# Mutating a nanobody against a Bacillota DUF2087 protein

The target is the DUF2087 domain-containing protein from Bacillota bacterium, or possibly one domain of it.

Target sequence: MEKKEKVLQTFMPGGQVKAWPAKLSKQLVILDELARDFELGISYEEKEVNDIIANRYEDYCLVRRMFVDLGFMRRENGVYQLLPEQNWPTYVGEE

Starting nanobody, numbered sequentially along the chain: QVQLQESGGGLVQAGGSLRLSCAASGNNFVILTMGWYRQAPGKEREFVASIIGEIIPKYADSVKGRFTISRDNAKNTVYLQMNSLKPEDTAVYYCAVVTLRDDGSLESTTYWGQGTQVTVSS

All structures and binding effects described here come from computation, and none has been measured.

## Trial 1: G53L

With G53L in CDR2, the starting design is predicted to remain the better binder. The binder's G53 only brushes the target's N87, and with leucine there the model finds no reliable way to dock the nanobody. Glycine fits tight spaces and allows backbone angles that other residues resist, so leucine may crowd the interface or distort the loop. The starting design stays as the current lead.

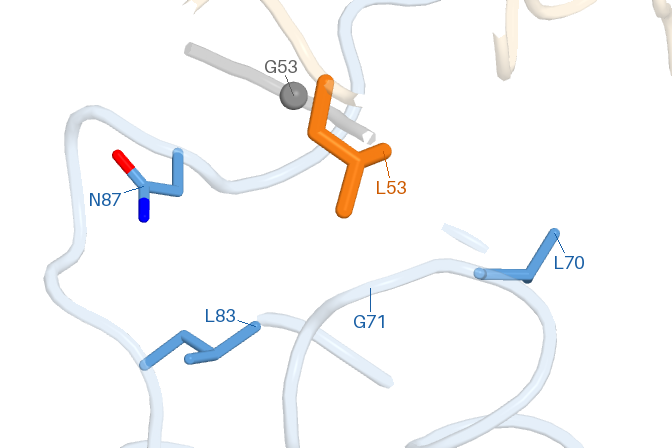
G53L near the target's L70, G71, L83 and N87, with the old side chain in gray, the new one in orange and target residues in blue. The close-ups each come from a single predicted structure, whose polar contacts are dashed; only those that persist from model to model count as bonds in the text.

## Trial 2: N28R

By the model's reckoning, the N28R variant is a stronger binder than the current lead. In CDR1, the binder's N28 hydrogen bonds to the target's Y91 and pairs backbone to backbone with V92 on the same strand. Arginine keeps the pairing, gives up the Y91 bond and brings a positive charge close to the target's K23, itself positive. These contacts do not explain the gain, but N28R is carried forward.

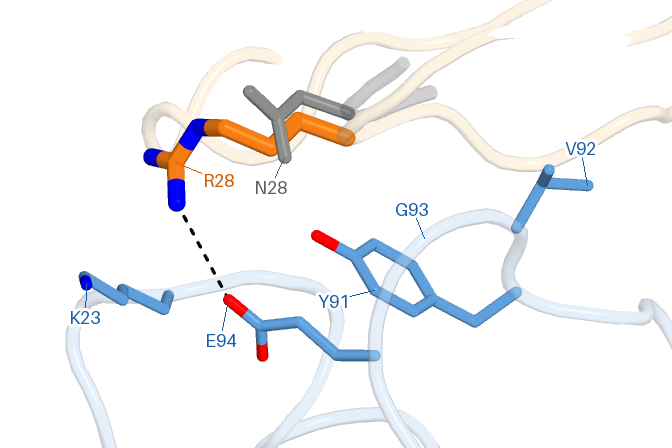
N28R with the target's K23, Y91, V92, G93 and E94.

## Trial 3: F29Y

When F29Y is made, predicted affinity falls sharply. The binder's F29, also in CDR1, lies against the target's V92 and shares a backbone hydrogen bond with it. Tyrosine adds only a hydroxyl to the ring, yet the variant has no dependable binding mode, leaving no new contacts to explain so large an effect. The current lead keeps F29.

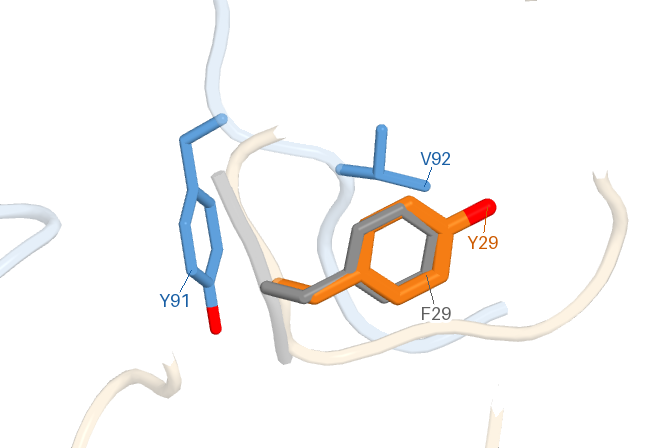
F29Y beside the target's Y91 and V92.

## Trial 4: I55G

With I55G, the model expects the current lead to be the better binder. The binder's I55 in CDR2 rests against the target's P84 and N87. Glycine removes that side chain entirely, and no convincing complex emerges. In this arrangement of the loop, the isoleucine probably helps hold CDR2 against the target, and it is retained.

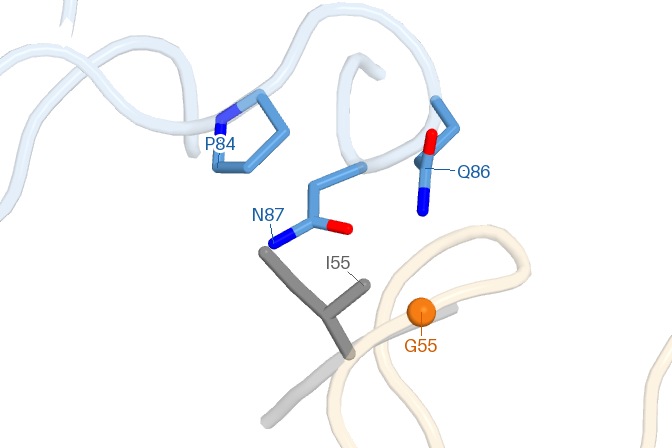
I55G near the target's P84, Q86 and N87.

## Trial 5: F29Y, I52G and R101E

The variant carrying F29Y, I52G and R101E is computed to be a far stronger binder than the current lead. The binder's Y29 holds the target's V92 as phenylalanine did, through both backbone and side chain. In CDR3, E101 only skims the target's L24, as arginine did.

The visible changes center on CDR2. Where I52 grazed the target's N87, G52 now hydrogen bonds to it through the backbone, as does G53. The binder's I51 meets the target's Q86, and framework R71 gains a backbone hydrogen bond to that residue. Meanwhile, the binder's I55 loses its packing with P84 and N87, and its N73 loses a bond to the Q86 backbone.

Removing the side chain at 52 plausibly lets the loop settle differently against the target's helix. Still, no mutation can take the credit alone, and F29Y by itself was strongly unfavorable. All three enter the current lead.

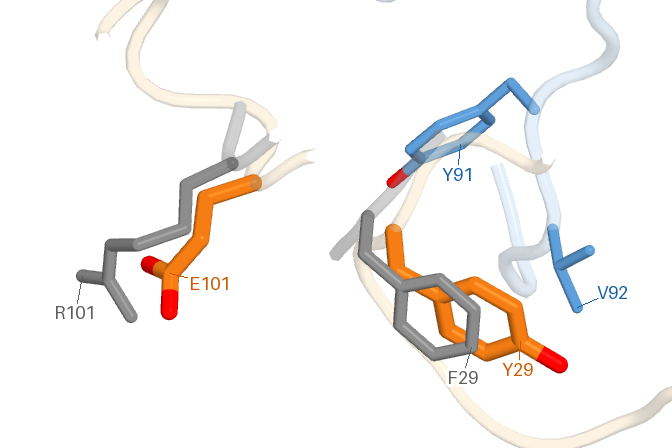
F29Y and R101E, with the target's Y91 and V92.

## Trial 6: V30T, I51L and I56V

Where V30T, I51L and I56V are combined, modelled affinity drops steeply. The binder's V30 in CDR1 nestles among the target's L24, L28 and Y91. Threonine is about the same size but puts a hydroxyl into this hydrophobic patch, and it keeps only the L28 contact.

In CDR2, L51 still meets the target's Q86, but the shorter V56 loses the contact I56 made with the target's R74. The bond from the binder's G52 to N87 also disappears. Either loop could account for the decline, and none of these mutations is kept.

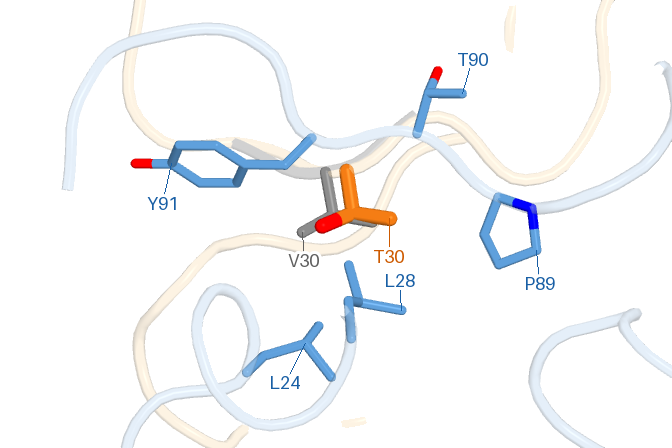
V30T among the target's L24, L28, P89, T90 and Y91.

## Trial 7: G26S, R28S and L100M

With G26S, R28S and L100M, the current lead is predicted to be the better binder by a wide margin. Locally, each mutation adds something. In CDR1, S26 sits against the target's V92, which glycine hardly reached, and S28 keeps the V92 backbone pairing while touching and hydrogen bonding to Y91. In CDR3, M100 reaches the target's L70 as well as L24.

The losses fall on CDR1 neighbors: N27 lets go of the target's E94 backbone, Y29 of the V92 side chain and V30 of Y91. The loop may have shifted to a poorer overall fit, though the mutation responsible cannot be identified. The current lead stands.

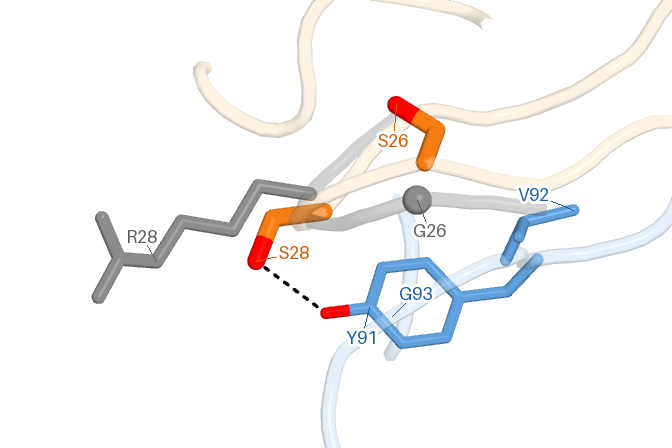
R28S and G26S along the target's Y91, V92 and G93.

## Trial 8: I55G

In the model, I55G on this background gives a stronger binder than the current lead. Since the CDR2 rearrangement in trial 5, the binder's I55 has had only a glancing contact with the target's N87, and G55 is similarly peripheral to L83 and N87.

The mutation that hurt in trial 4 now has almost no packing to sacrifice, which probably explains why it is tolerated. The contacts do not show why it helps, though added backbone freedom is one possibility. I55G joins the current lead.

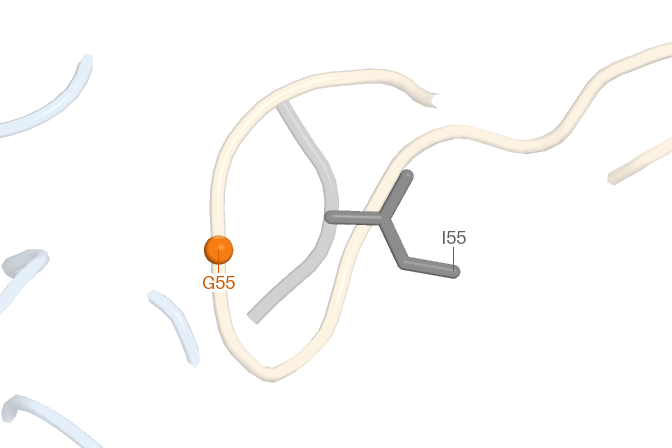
I55G, with no target residue close enough to be drawn.

## Trial 9: Y29H

When Y29H is made, predicted affinity slips. Histidine preserves the backbone bond to the target's V92 but loses the side-chain packing that tyrosine provided, and the binder's V30 also parts from the target's Y91. A smaller, more polar ring seems a poorer partner for valine and may support its neighbor less well. Y29 stays.

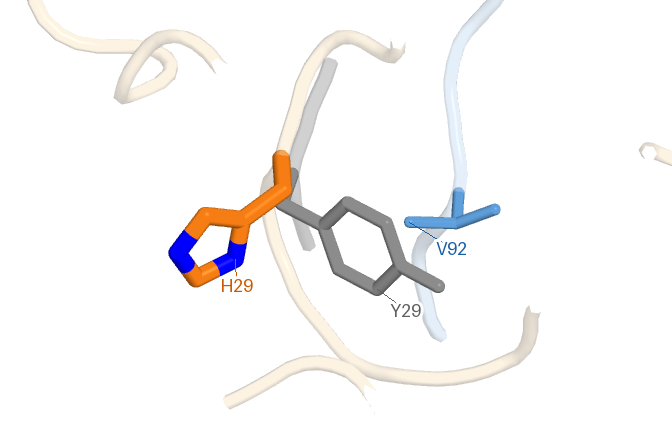
Y29H next to the target's V92.

## Trial 10: V30I

With V30I, the current lead is expected to be roughly matched as a binder. Isoleucine contacts the target's L24, L28 and Y91 just as valine does, while the binder's framework N76 loses its contact with V92. The patch apparently accepts one more carbon on a branched hydrophobic side chain, with no net benefit. The current lead keeps V30.

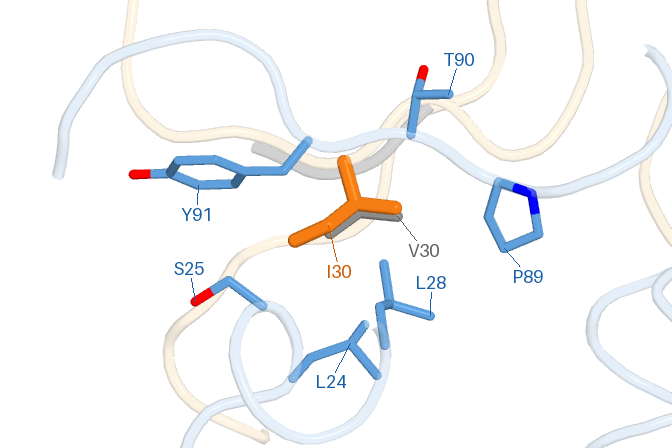
V30I with the target's L24, S25, L28, P89, T90 and Y91.

## Trial 11: G26L, Y29M and V30T

By the model's estimate, the variant with G26L, Y29M and V30T is a much weaker binder than the current lead. It cannot be placed on the target with any certainty, so only the old CDR1 contacts offer clues. Leucine adds bulk where G26 skirted the target's V92 and G93, methionine removes the ring that lay against V92, and threonine again brings polarity to the L24, L28 and Y91 patch. Any of these could contribute, and all are dropped.

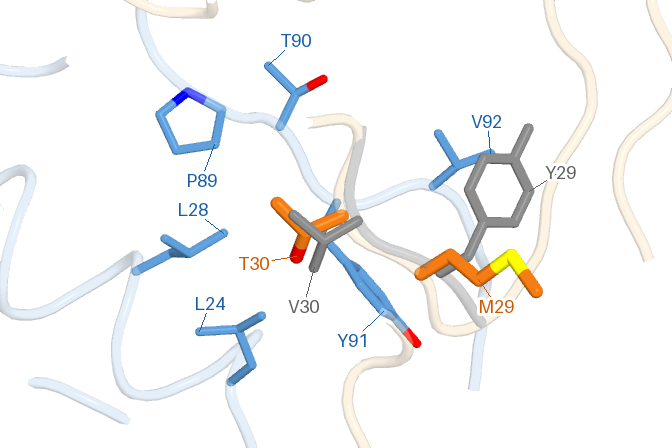
V30T and Y29M laid onto the earlier design's pose, with the target's L24, L28, P89, T90, Y91 and V92.

## Trial 12: N27F, I56Y and D102Y

Where N27F, I56Y and D102Y are introduced, computed affinity falls a long way. No credible docking arrangement remains. The binder's D102 in CDR3 normally hydrogen bonds to the backbone of the target's L24 and S25 and to the S25 side chain, while touching K23 and Y91. A small carboxylate suits the exposed backbone amides at the start of a helix, and tyrosine is unlikely to reproduce that fit.

In addition, F27 lacks the polar group with which N27 can bond to the target's E94 backbone, and Y56 puts a large ring where isoleucine met the target's R74. These effects cannot be separated, and the current lead is unchanged.

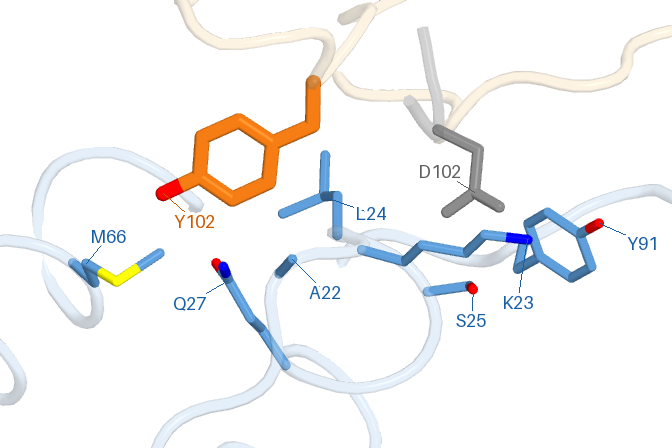
D102Y laid onto the earlier design's pose, with the target's A22, K23, L24, S25, Q27, M66 and Y91.

## Trial 13: L32I, I51R and G53R

With L32I, I51R and G53R, the model leaves the current lead as much the better binder. In CDR1, I32 retains only a trace of leucine's contact with the target's L70. In CDR2, R51 trades packing against the target's Q86 for a hydrogen bond to N87, and R53 trades glycine's N87 bond for one to the target's D69 backbone.

The binder's E54 leaves the target's V68, and I56 leaves R74. Although E54 also escapes the like charge of D69, this relief and the new bonds do not appear to repay the lost fit. The set is discarded.

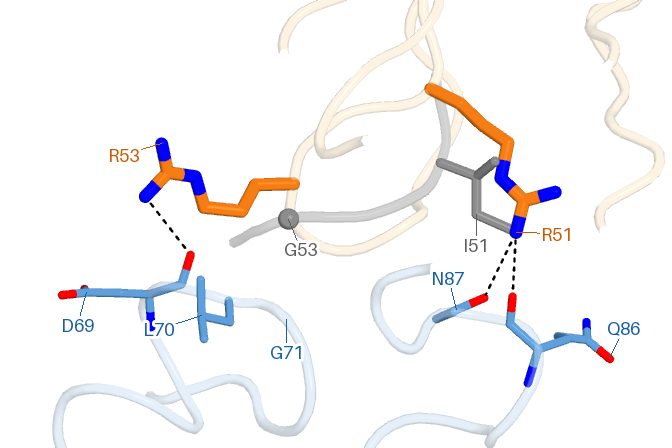
G53R and I51R with the target's D69, L70, G71, Q86 and N87.

## Trial 14: I31P, G55I and D102R

The variant with I31P, G55I and D102R is predicted to bind far more weakly than the current lead. The model settles on no clear complex. The binder's I31 in CDR1 pairs its backbone with the target's T90 and leans against V92; proline lacks an amide hydrogen and could disrupt that pairing. G55I reverses the favorable mutation of trial 8, and D102R replaces the compact acid at the target's L24 and S25 with a long positive side chain near K23. Each is a plausible liability, and none is adopted.

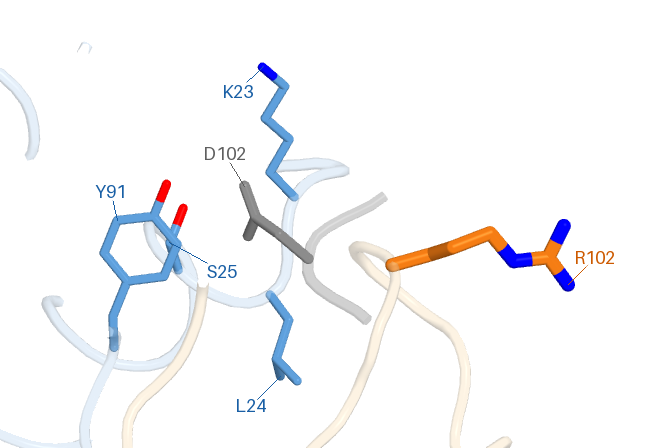
D102R laid onto the earlier design's pose, with the target's K23, L24, S25 and Y91.

## Trial 15: G26S, G53K and G55Y

When G26S, G53K and G55Y are made together, expected affinity drops heavily. Again, no trustworthy binding mode appears. The binder loses three glycines: one at the edge of the target's V92 and G93, one bonded to N87, and one on the fringe of L83 and N87. Lysine fits the pattern of leucine and arginine at 53, suggesting that large side chains suit this spot poorly, although only leucine was tested alone. The current lead keeps its glycines.

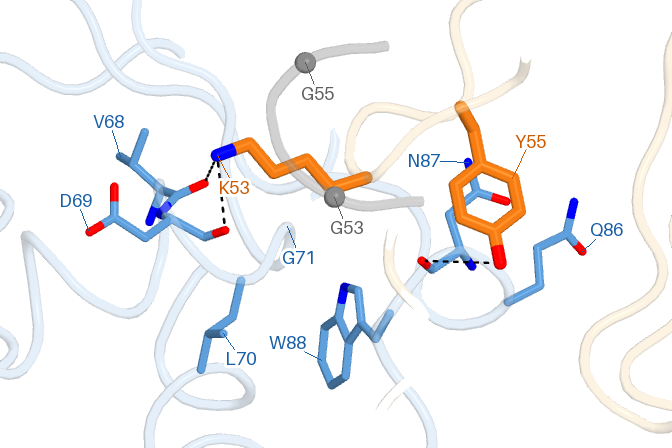
G53K and G55Y with the target's V68, D69, L70, G71, Q86, N87 and W88.

## Trial 16: I31Y

With I31Y, the current lead is predicted to be the better binder by far. Tyrosine could in principle keep the binder's backbone bond to the target's T90, yet the variant finds no well-defined position on the target. Its ring may be too large for the space isoleucine occupies beside V92, or may lose the strand preference of a β-branched residue. I31 is retained.

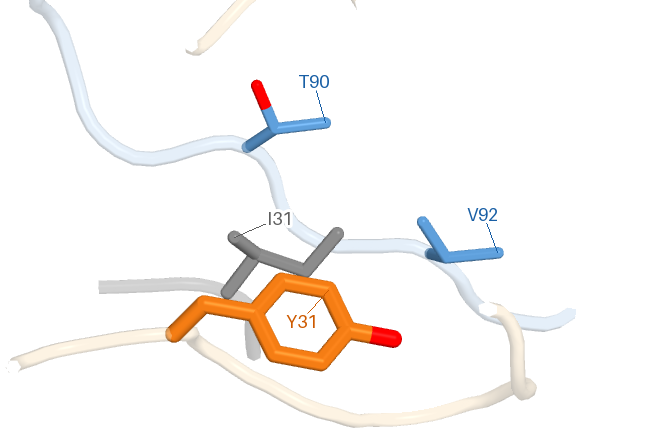
I31Y beside the target's T90 and V92.

## What this target wants from a binder

The best design overall comes from trial 8 and carries N28R, F29Y, I52G, I55G and R101E. It is predicted to bind far better than the starting nanobody, with a well-defined modelled interface.

Final sequence: QVQLQESGGGLVQAGGSLRLSCAASGNRYVILTMGWYRQAPGKEREFVASIGGEGIPKYADSVKGRFTISRDNAKNTVYLQMNSLKPEDTAVYYCAVVTLEDDGSLESTTYWGQGTQVTVSS

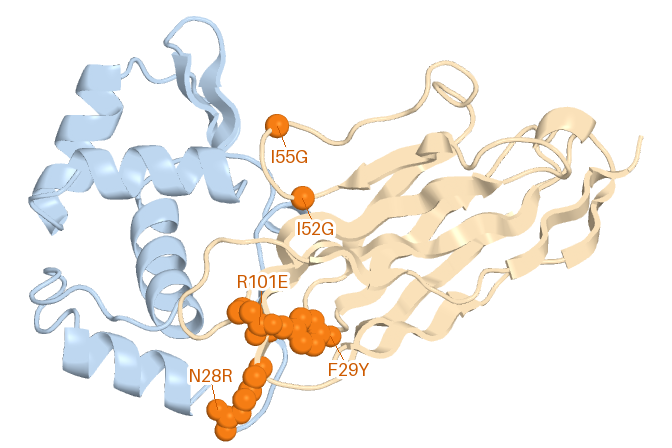
The whole final complex, with the target in pale blue, the binder in pale orange and the side chains that differ from the start as orange spheres.

The predictions favor a CDR1 that runs along the target's T90 to V92 strand, with backbone bonds from binder positions 28, 29 and 31. They prefer isoleucine at 31, valine or isoleucine at 30 for the target's L24, L28 and Y91, and a large aromatic ring at 29, where tyrosine succeeds only alongside I52G and R101E. Arginine beats asparagine at 28 for reasons the contacts leave open. The binder's N27 bonds to the target's E94 backbone, and L32 covers L70.

In CDR2, the favored design has glycines at 52 and 53 presenting their backbone to the target's N87, with I51 against Q86 and I56 against R74. Glycine at 55 helps only once isoleucine has lost its packing there. Framework residues R71, N73 and N76 add hydrogen bonds along the target's E85 to T90 stretch. In CDR3, L100 meets the target's L24, and the small, acidic D102 grips L24 and S25, though it is never varied alone.

The clearest things to avoid, going by single mutations in the model, are leucine at binder position 53, histidine at 29 and tyrosine at 31. Combined mutations also argue, less firmly, against threonine at 30, replacing G26, and bulky or positive side chains at 102. New hydrogen bonds are no guarantee of better predicted binding when the surrounding loop loses its fit.